Side-chain replacements in a minibinder against a DUF4332 domain-containing protein

The starting design is a helical minibinder of 78 residues, modelled against a DUF4332 domain-containing protein from Anaerolineae. All structures and binding outcomes here come from prediction rather than measurement.

Target sequence: MAEQLYPYQQRGIAMYSINLEAISLDEFAEITSTKYLIPGRRILLDHLLSVMQHLKTQNIQHLASLKKLLGDKKTYTHMAEDLGVSVEYLTVLNREVNSYESKPIALSKLDIFTVSELEQLKSAGLRSTKHFYEQALTADDRRNLVSRSQLNADKILQALELADLLRINGVGPVFARVLQAMGIHNVAQFAQTAPETILERYIQFREANDPSLPNLSIKDVQYSQRFCGKLDNDIQW

Starting binder sequence: SRLLRAFKVFAAIVGLDVDDRRAFRAFRRKEELAAREPEVYSIVNLGRLDEDDIRELYESIPGPRLAAIDEEYRRLMA

Predicted complex (target, then binder):
Amino acid sequence: MAEQLYPYQQRGIAMYSINLEAISLDEFAEITSTKYLIPGRRILLDHLLSVMQHLKTQNIQHLASLKKLLGDKKTYTHMAEDLGVSVEYLTVLNREVNSYESKPIALSKLDIFTVSELEQLKSAGLRSTKHFYEQALTADDRRNLVSRSQLNADKILQALELADLLRINGVGPVFARVLQAMGIHNVAQFAQTAPETILERYIQFREANDPSLPNLSIKDVQYSQRFCGKLDNDIQW
Amino acid sequence: SRLLRAFKVFAAIVGLDVDDRRAFRAFRRKEELAAREPEVYSIVNLGRLDEDDIRELYESIPGPRLAAIDEEYRRLMA
């Protein structure tokens, strides 16, 4: 009886990527209207609210279902007519929706591993941050990974912190390492730290370590923090 | 060199390969980008744009002749 509903059987495959079901079309419209858009995506601002309202009448209520709909490109001519937009609009909309999921990166991009360590991770079947994340969720997982990769436990934990932070939209590998150096070690800590505190620490870090690092604003921090609540919190630290 | 270090930091932030000369073309346009599109030059915005988005943005901005930029790259990476 209890074995049929054991938590590890229910956990199955951990979700590295953002839960697109947690982003309504209204929230998508708000984000799109307030964030920086490169010029080629600014077409989305035309008709945005009317498109989102029409999609709701078709029972498309969140980004997961919208992504699935937009994945079927052979329907674009008909869909464009129904929504009152061009096929180009739908092509750009599809790119925008797909950009919400932070793509896994190669473990070499974390810039914490030697060539020998990367080879050992590769031999253990680990090449990307998604692979690493999925096999490091519990203390038992990490002990197994230490055994299989022969890396030490501290290096495994360091890499898990970076892989976790990289799941946040707007956090790339350079920003993840800066966050870690500033004492922010995972998604939960990033979400719980006041935006003003993150900005203050970033300004201090930049001036002390690398003045060439790009800017950071309160608006930027709030943008990334919005996604923290849409990520699974599966890691047993 | 200071230039090479700055290029490597930029490439890492925007997710471009330093061994691809197109990354250096983007780097050589970053100042003009900052002047034209100041909001994009944040560590969050640069981190969320994918490689194709970054190329689209930088390649659309007028800048130094590509042949001259590519020659600078070859000298820098030699």
């Amino acid at each position: 009886m209890a074995e049929q509903l054991y938590p590890y059987q229910q956990r199955g495959i951990a979700m590295y990527s953002i839960n697109l079901e947690a982003i309504s079309l209204d929230e998508f419209a708000e984000i799109t209207s307030t964030k920086y858009l490169i010029p080629g995506r600014r077409i989305l601002l035309d008709h945005l609210l009317s498109v989102m309202q029409h999609l709701k009448t078709q029972n498309i209520q969140h980004l997961a279902s919208l992504k699935k709909l937009l994945g079927d490109k052979k329907t674009y001519t008909h869909m464009a007519e129904d929504l009152g937009v061009s096929v180009e609009y739908l092509t750009v909309l599809n790119r925008e929706v797909n950009s919400y999921e932070s793509k896994p990166i190669a473990l070499s991009k974390l810039d914490i591993f030697t060539v020998s360590e990367l080879e050992q991770l590769k031999s253990a079947g680990l090449r990307s941050t998604k692979h690493f994340y999925e096999q490091a969720l519990t203390a038992d997982d990490r002990r197994n990974l230490v055994s299989r990769s022969q890396l030490n436990a501290d290096k495994i934990l360091q890499a898990l912190e970076l892989a976790d932070l990289l799941r946040i939209n707007g956090v790339g590998p350079v920003f993840a390492r800066v966050l870690q150096a500033m004492g922010i070690h995972n998604v939960a800590q990033f979400a719980q730290t006041a935006p003003e505190t993150i900005l203050e620490r970033y300004i201090q870090f930049r001036e002390a370590n690398d003045p060439s690092l790009p800017n950071l604003s309160i608006k930027d921090v709030q943008y990334s923090q919005r996604f923290c609540g849409k990520l699974d919190n599966d890691i047993q630290w | 060199s200071r230039l090479l270090r700055a290029f490597k930091v930029f490439a890492a932030i925007v997710g471009l390969d330093v061994d691809d000369r197109r990354a250096f073309r983007a780097f050589r346009r970053k100042e003009e980008l900052a002047a034209r599109e100041p909001e994009v030059y944040s560590i969050v915005n640069l981190g969320r744009l994918d490689e194709d988005d970054i190329r689209e943005l930088y390649e659309s901005i007028p800048g130094p002749r590509l042949a001259a930029i590519d020659e600078e790259y070859r000298r820098l990476m030699a």

The binder's third helix lies in the middle of the interface, with I43 and V44 against a largely hydrophobic target surface formed by G170, F175, Y202, P214 and Y223. From helix 1, binder I13 reaches target V174 and P214. The binder loop before helix 3 runs past target Y36, while helix 4 brings D53 and E56 up to the target's arginines, R41 and R95. Each round modifies the running best, which at first is this design, and is compared with it.

1. S42T/R48A/E56D scores far below the starting design, and the model cannot place it reliably. In the original, binder S42 hydrogen-bonds to target D220, binder R48 lies along target K35 and Y223 and bonds to the backbone of target Y36, and binder E56 pairs with target R95. Alanine removes most of the arginine, threonine adds a branch and aspartate shortens the acid's reach. Any of these could contribute.

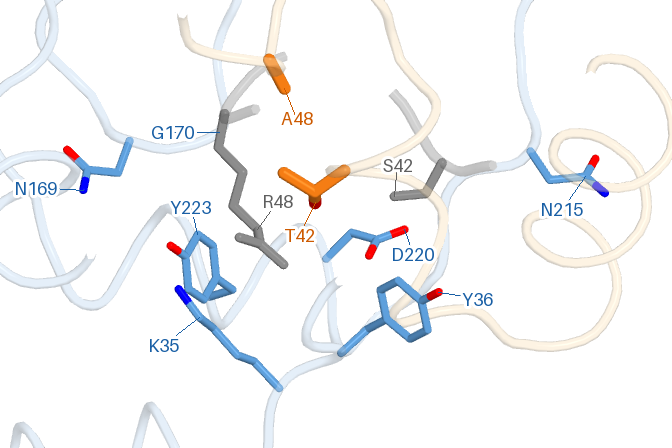
Binder replacements R48A and S42T near target K35, Y36, D220 and Y223, with old side chains in gray, new ones in orange and target residues in blue. Dashes in these pictures mark polar contacts in a single prediction; a bond that most other predictions lack is treated as absent in the text.

2. With Y41Q/I43Y/R48M, predicted affinity falls sharply and no dependable complex emerges. Binder Y41 originally touches target P214, and binder I43 nestles among target F175, Y202 and P214. Tyrosine may be too large or polar for that recess, and methionine at 48 gives up arginine's side-chain hydrogen bonding. The three effects cannot be separated.

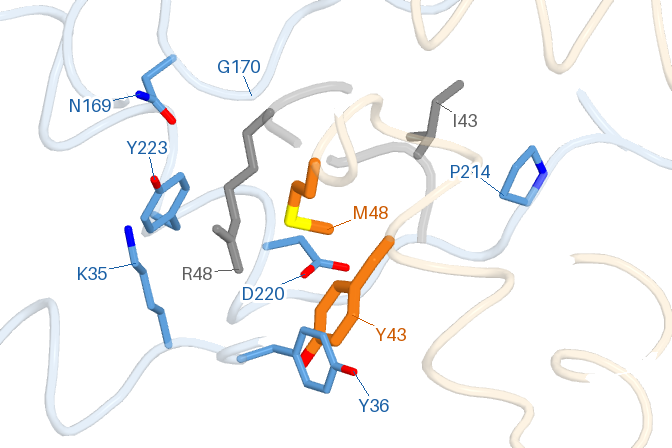
I43Y and R48M overlaid on the earlier design's pose, near target Y36, P214 and Y223.

3. I43F/L46F/L49G is computed to be strongly unfavorable, leaving the binding mode uncertain. Binder I43 and L46 both rest against target P214, and binder L49 covers target I38. Two aromatic rings could crowd the first site, while glycine leaves no side chain for the second, but neither explanation is tested alone.

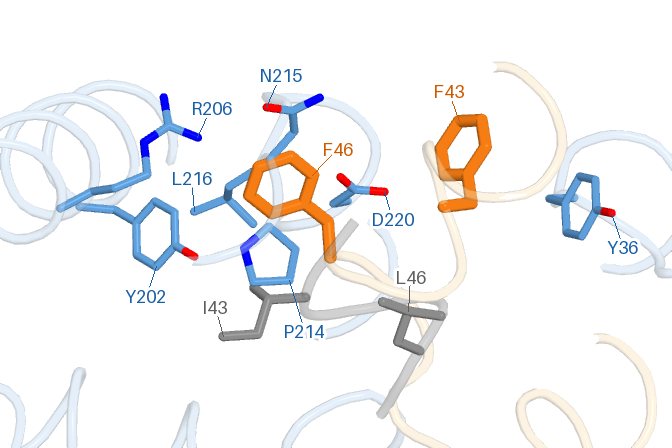
I43F and L46F superimposed on the earlier design's pose, beside target Y202, P214 and L216.

4. V40L scores far below the running best. Binder V40 sits in a loop against target Y36, and the leucine variant has no trustworthy pose to compare with it. Leucine is just as hydrophobic but branches farther from the backbone, so its shape may suit this spot poorly. The contacts alone don't explain so large a loss.

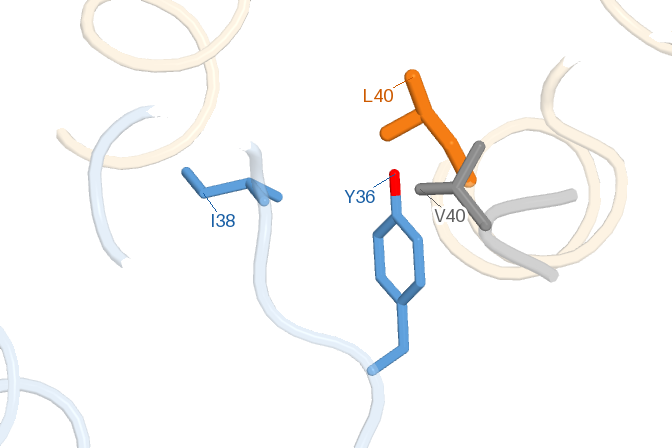
V40L with target Y36 and I38.

5. E71D leaves predicted affinity about level. Binder position 71 is in helix 5 and makes no lasting contact with the target as either acid, which fits the neutral result. Elsewhere, binder E37 now touches target P39 and binder N45 touches target Y36, with no evident benefit. The starting design remains the running best.

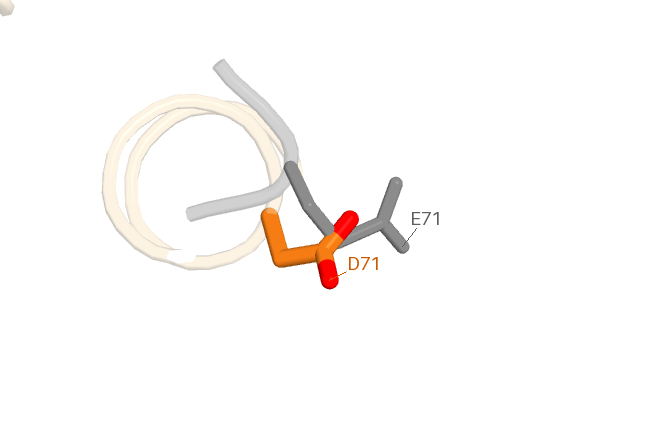
E71D, with no target residue near enough to be drawn.

6. For R48I, predicted affinity drops steeply, and the model no longer settles on a placement. Binder R48 sits near the like charge of target K35, so removing its charge might seem helpful. However, it also lies against target Y223 and bonds to the backbone of target Y36. The site probably needs a flexible side chain with a polar tip, which isoleucine cannot supply.

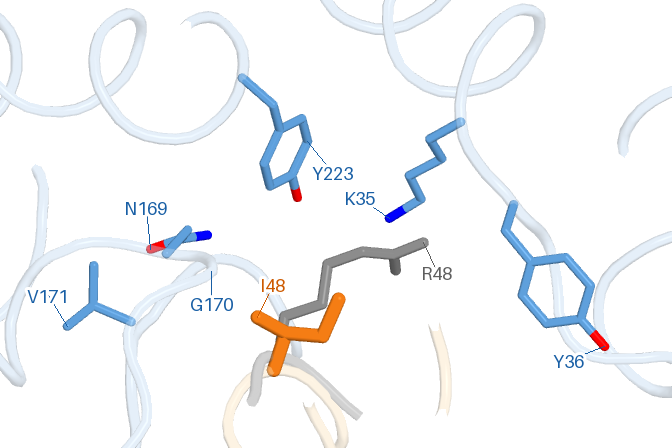
R48I among target K35, Y36, G170 and Y223.

7. V40T/S42T/E56D is computed to be very unfavorable and yields no reliable complex. The binder residues replaced contact target Y36, D220 and R95, respectively. Each replacement looks mild, yet together they alter the polarity, shape or reach at all of these sites. S42T and E56D also appear in round 1, but their individual costs remain unknown.

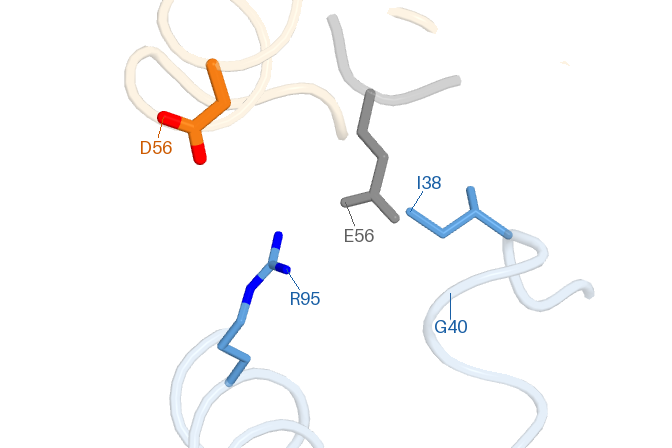
E56D laid over the earlier design's pose, near target I38, G40 and R95.

8. S42A scores far below the running best, with no convincing pose. Alanine is serine without the hydroxyl, the group that lets binder S42 hydrogen-bond to target D220. This suggests that the bond is an important anchor. A serine just before a helix can also cap it, so the start of binder helix 3 may suffer too.

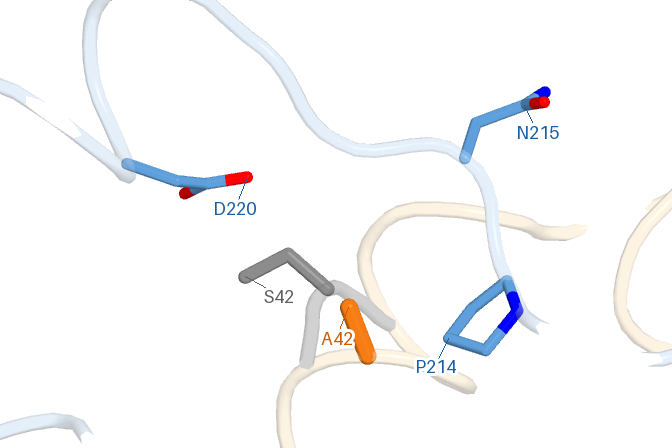
S42A next to target P214, N215 and D220.

9. L49F brings a large fall in predicted affinity. Binder L49 lies in the loop after helix 3, against target I38, and the variant cannot be positioned with any certainty. A rigid, flat ring may fit that small aliphatic surface less well than leucine does.

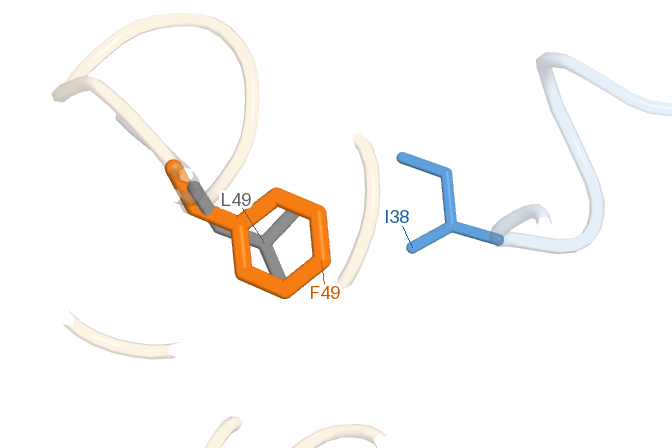
L49F beside target I38.

10. With V9T, predicted affinity rises, and this variant becomes the running best. In binder helix 1, V9 only grazes target D210 and S212. Threonine has nearly the same shape, but it hydrogen-bonds to target S212 and rests against target L213, so a hydroxyl appears to suit this polar loop edge. Farther away, binder R48 gains contact with target G170 and a hydrogen bond to target Y223, and binder D50 forms a salt bridge with target R41. The benefit may partly reflect better seating of the whole binder.

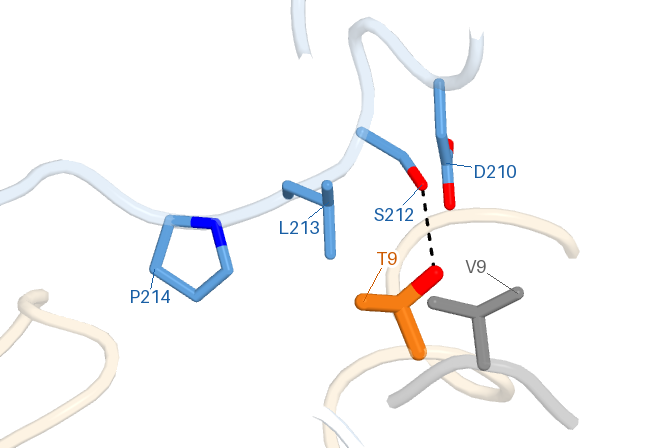
V9T along the target loop containing D210, S212, L213 and P214.

11. L33F/E39G/R48F scores far below the new running best and has no well-defined placement. Beforehand, binder L33 touches target P39, and binder E39 lies against target Y36 while pairing with target K219. Glycine removes that acid, and phenylalanine at 48 cannot make arginine's hydrogen bonds to target Y36 and Y223. The latter agrees with round 6, though all three replacements may share the cost.

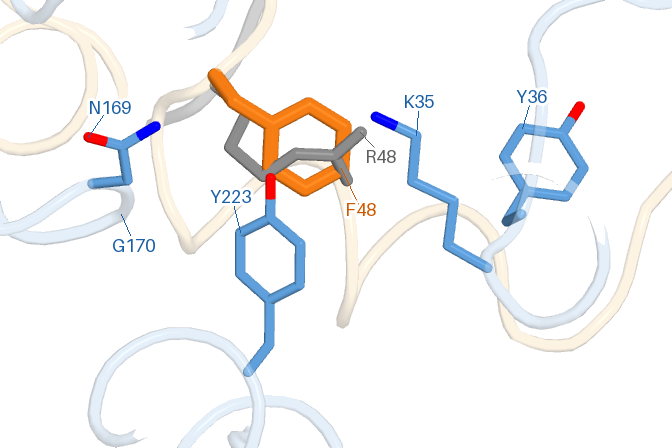
R48F near target K35, Y36, G170 and Y223.

12. D53E is computed to be unfavorable. Either acid at binder position 53 touches target I38 and forms a salt bridge with target R41. The losses are elsewhere: binder T9 gives up its hydrogen bond to target S212, and binder R48 loses its contact with target G170 and its bond to target Y223. The extra methylene may nudge the binder out of the seating it gained in round 10.

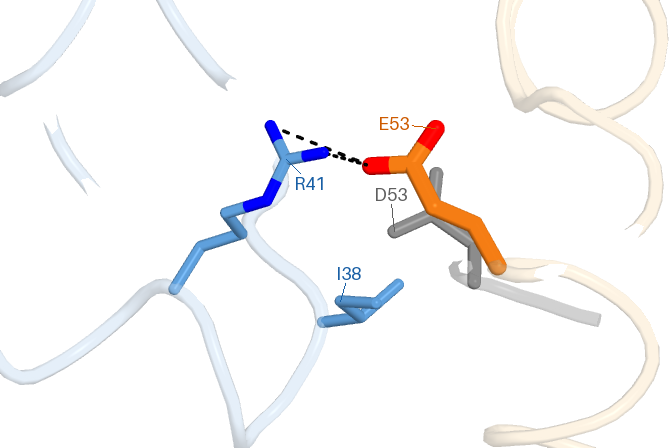
D53E with target I38 and R41.

13. Predicted affinity falls a long way with I43L/R48G/E56D, and the complex becomes indeterminate. In the running best, binder I43 also reaches target L216, and binder E56 touches target I38 and bonds to the backbone of target G40. Glycine erases every side-chain interaction of binder R48 and may loosen helix 3. That could be enough by itself, so this round says little about leucine at 43.

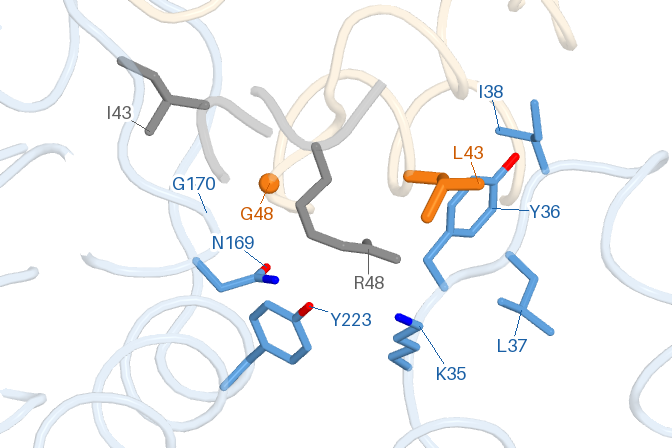
I43L and R48G mapped onto the earlier design's pose, near target K35, Y36, I38 and Y223.

14. S42E scores far below the running best. Binder E42 touches target N215, but it puts a negative charge beside target D220, where serine made a hydrogen bond. Binder R48 also loses its bond to target Y223. Repulsion probably adds to the cost of the missing hydroxyl, and together with S42A this points to a need for a small hydrogen-bond donor.

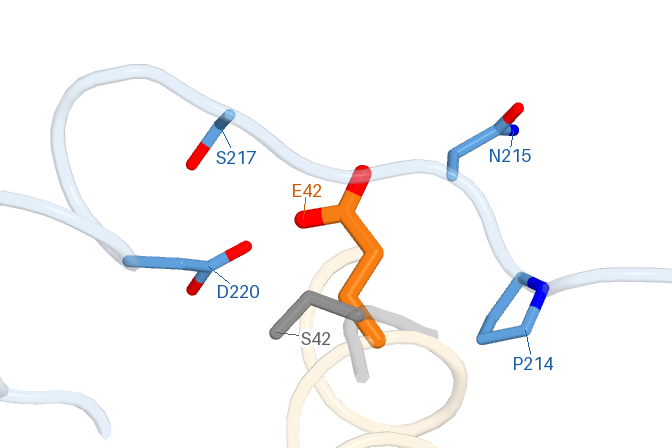
S42E near target N215, S217 and D220.

15. A6E/R21P/G47A scores above the running best and takes its place, with V9T retained. Binder E6 reaches target S212, whereas alanine had no persistent contact. Binder A47 brushes target G170 and G172, and may also stiffen helix 3, since alanine favors a helix more than glycine does. Binder position 21, in helix 2, stays clear of the target before and after. None of the three can be credited individually.

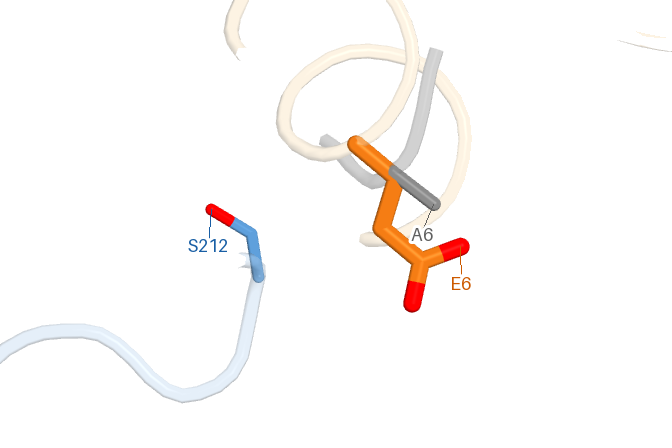
A6E beside target S212.

16. E6D/I13L/D50Y is computed to be heavily unfavorable, and no credible pose remains. In the running best, binder E6 touches target S212, binder I13 fits against target V174 and P214, and binder D50 forms salt bridges with target R41 and R95. Putting a bulky, neutral ring between those arginines is a plausible cause, although the two subtler replacements may matter as well.

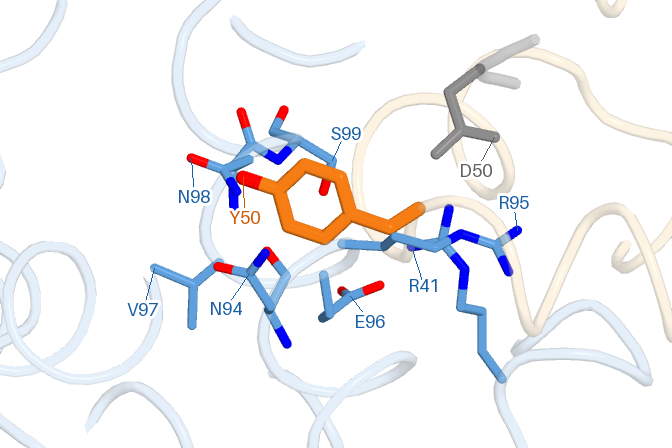
D50Y placed on the earlier design's pose, near target R41, R95 and E96.

17. R5Q/V40E/R48Q scores about the same as the running best and is not carried forward. By now, binder R48 pairs with target E96 and hydrogen-bonds to target S99, N169 and Y223. Glutamine loses the salt bridge but escapes the like charge of target K35, stays against target G170 and Y223, and bonds to Y223 and the S99 backbone. Binder E40 keeps valine's contact with target I38, adds target Y36 and pairs with target R42, while binder Q5 sits closer to target S212 than arginine did. Gains and losses may cancel, but hydrogen bonding at 48 seems to matter more than charge. The new salt bridge might explain why glutamate is accommodated at 40 when leucine is not.

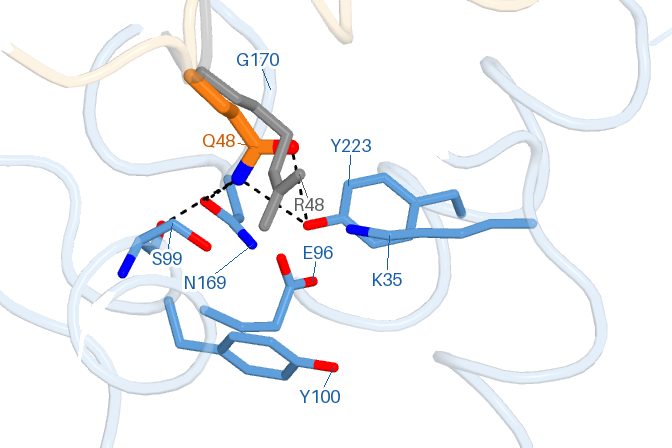
R48Q surrounded by target K35, E96, S99, N169, G170 and Y223.

18. N45Q leaves predicted affinity essentially unchanged, so the running best stays. In helix 3, binder N45 hydrogen-bonds to the backbone of target Y36. The longer glutamine leans against that tyrosine and bonds to target D220 instead, apparently an even trade. Added contacts from binder Y41 to target I38 and binder A47 to target G170 bring no clear advantage.

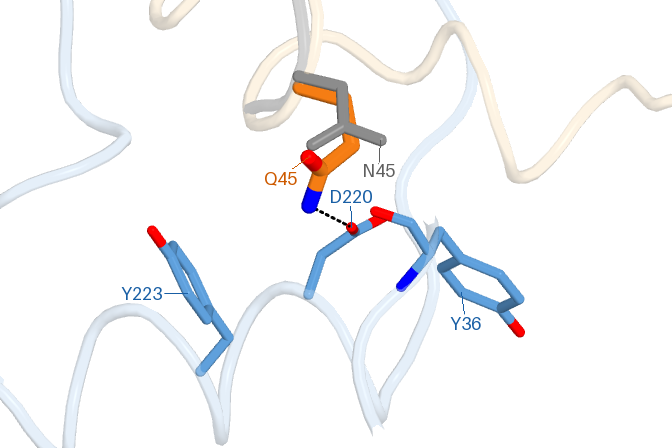
N45Q among target Y36, D220 and Y223.

The best design overall is the one from round 15, carrying A6E/V9T/R21P/G47A. It scores far above the starting design, and its interface is predicted with confidence.

Final binder sequence: SRLLREFKTFAAIVGLDVDDPRAFRAFRRKEELAAREPEVYSIVNLARLDEDDIRELYESIPGPRLAAIDEEYRRLMA

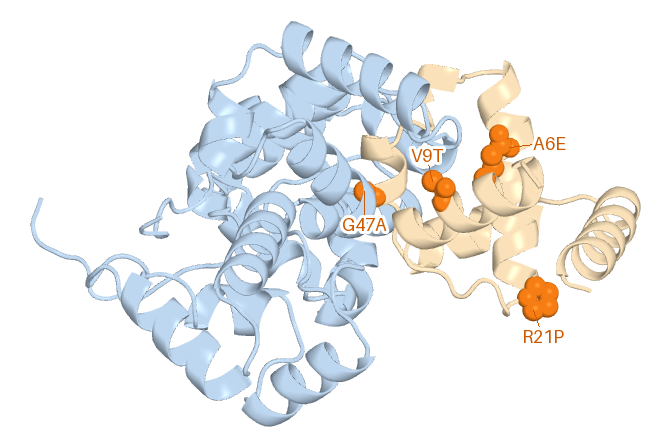
The whole final complex, with the target in pale blue, the binder in pale orange and side chains that differ from the start as orange spheres.

For this target, the predictions favor an aliphatic center surrounded by well-placed polar groups. Binder I43 and V44 cover the surface around target F175, Y202 and Y223, with binder I13 and L46 against target P214 and binder L49 against target I38. Phenylalanine is unfavorable at 49, as is leucine at 40. The other replacements among these hydrophobic residues come only in combinations, none of them beneficial.

Among the binder's polar positions, the predictions favor serine at 42 for target D220, threonine at 9 for target S212, and a long hydrogen-bonding side chain at 48 near target Y223. Arginine serves there and glutamine is tolerated in combination, while position 45 accepts either amide. Binder acids at 50, 52, 53 and 56 complement target R41 and R95, with aspartate preferred to glutamate at 53. E6, P21 and A47 are supported only as a set. The computed results argue against an acid facing target D220, the loss of the hydroxyl at binder position 42, and a nonpolar side chain at binder position 48.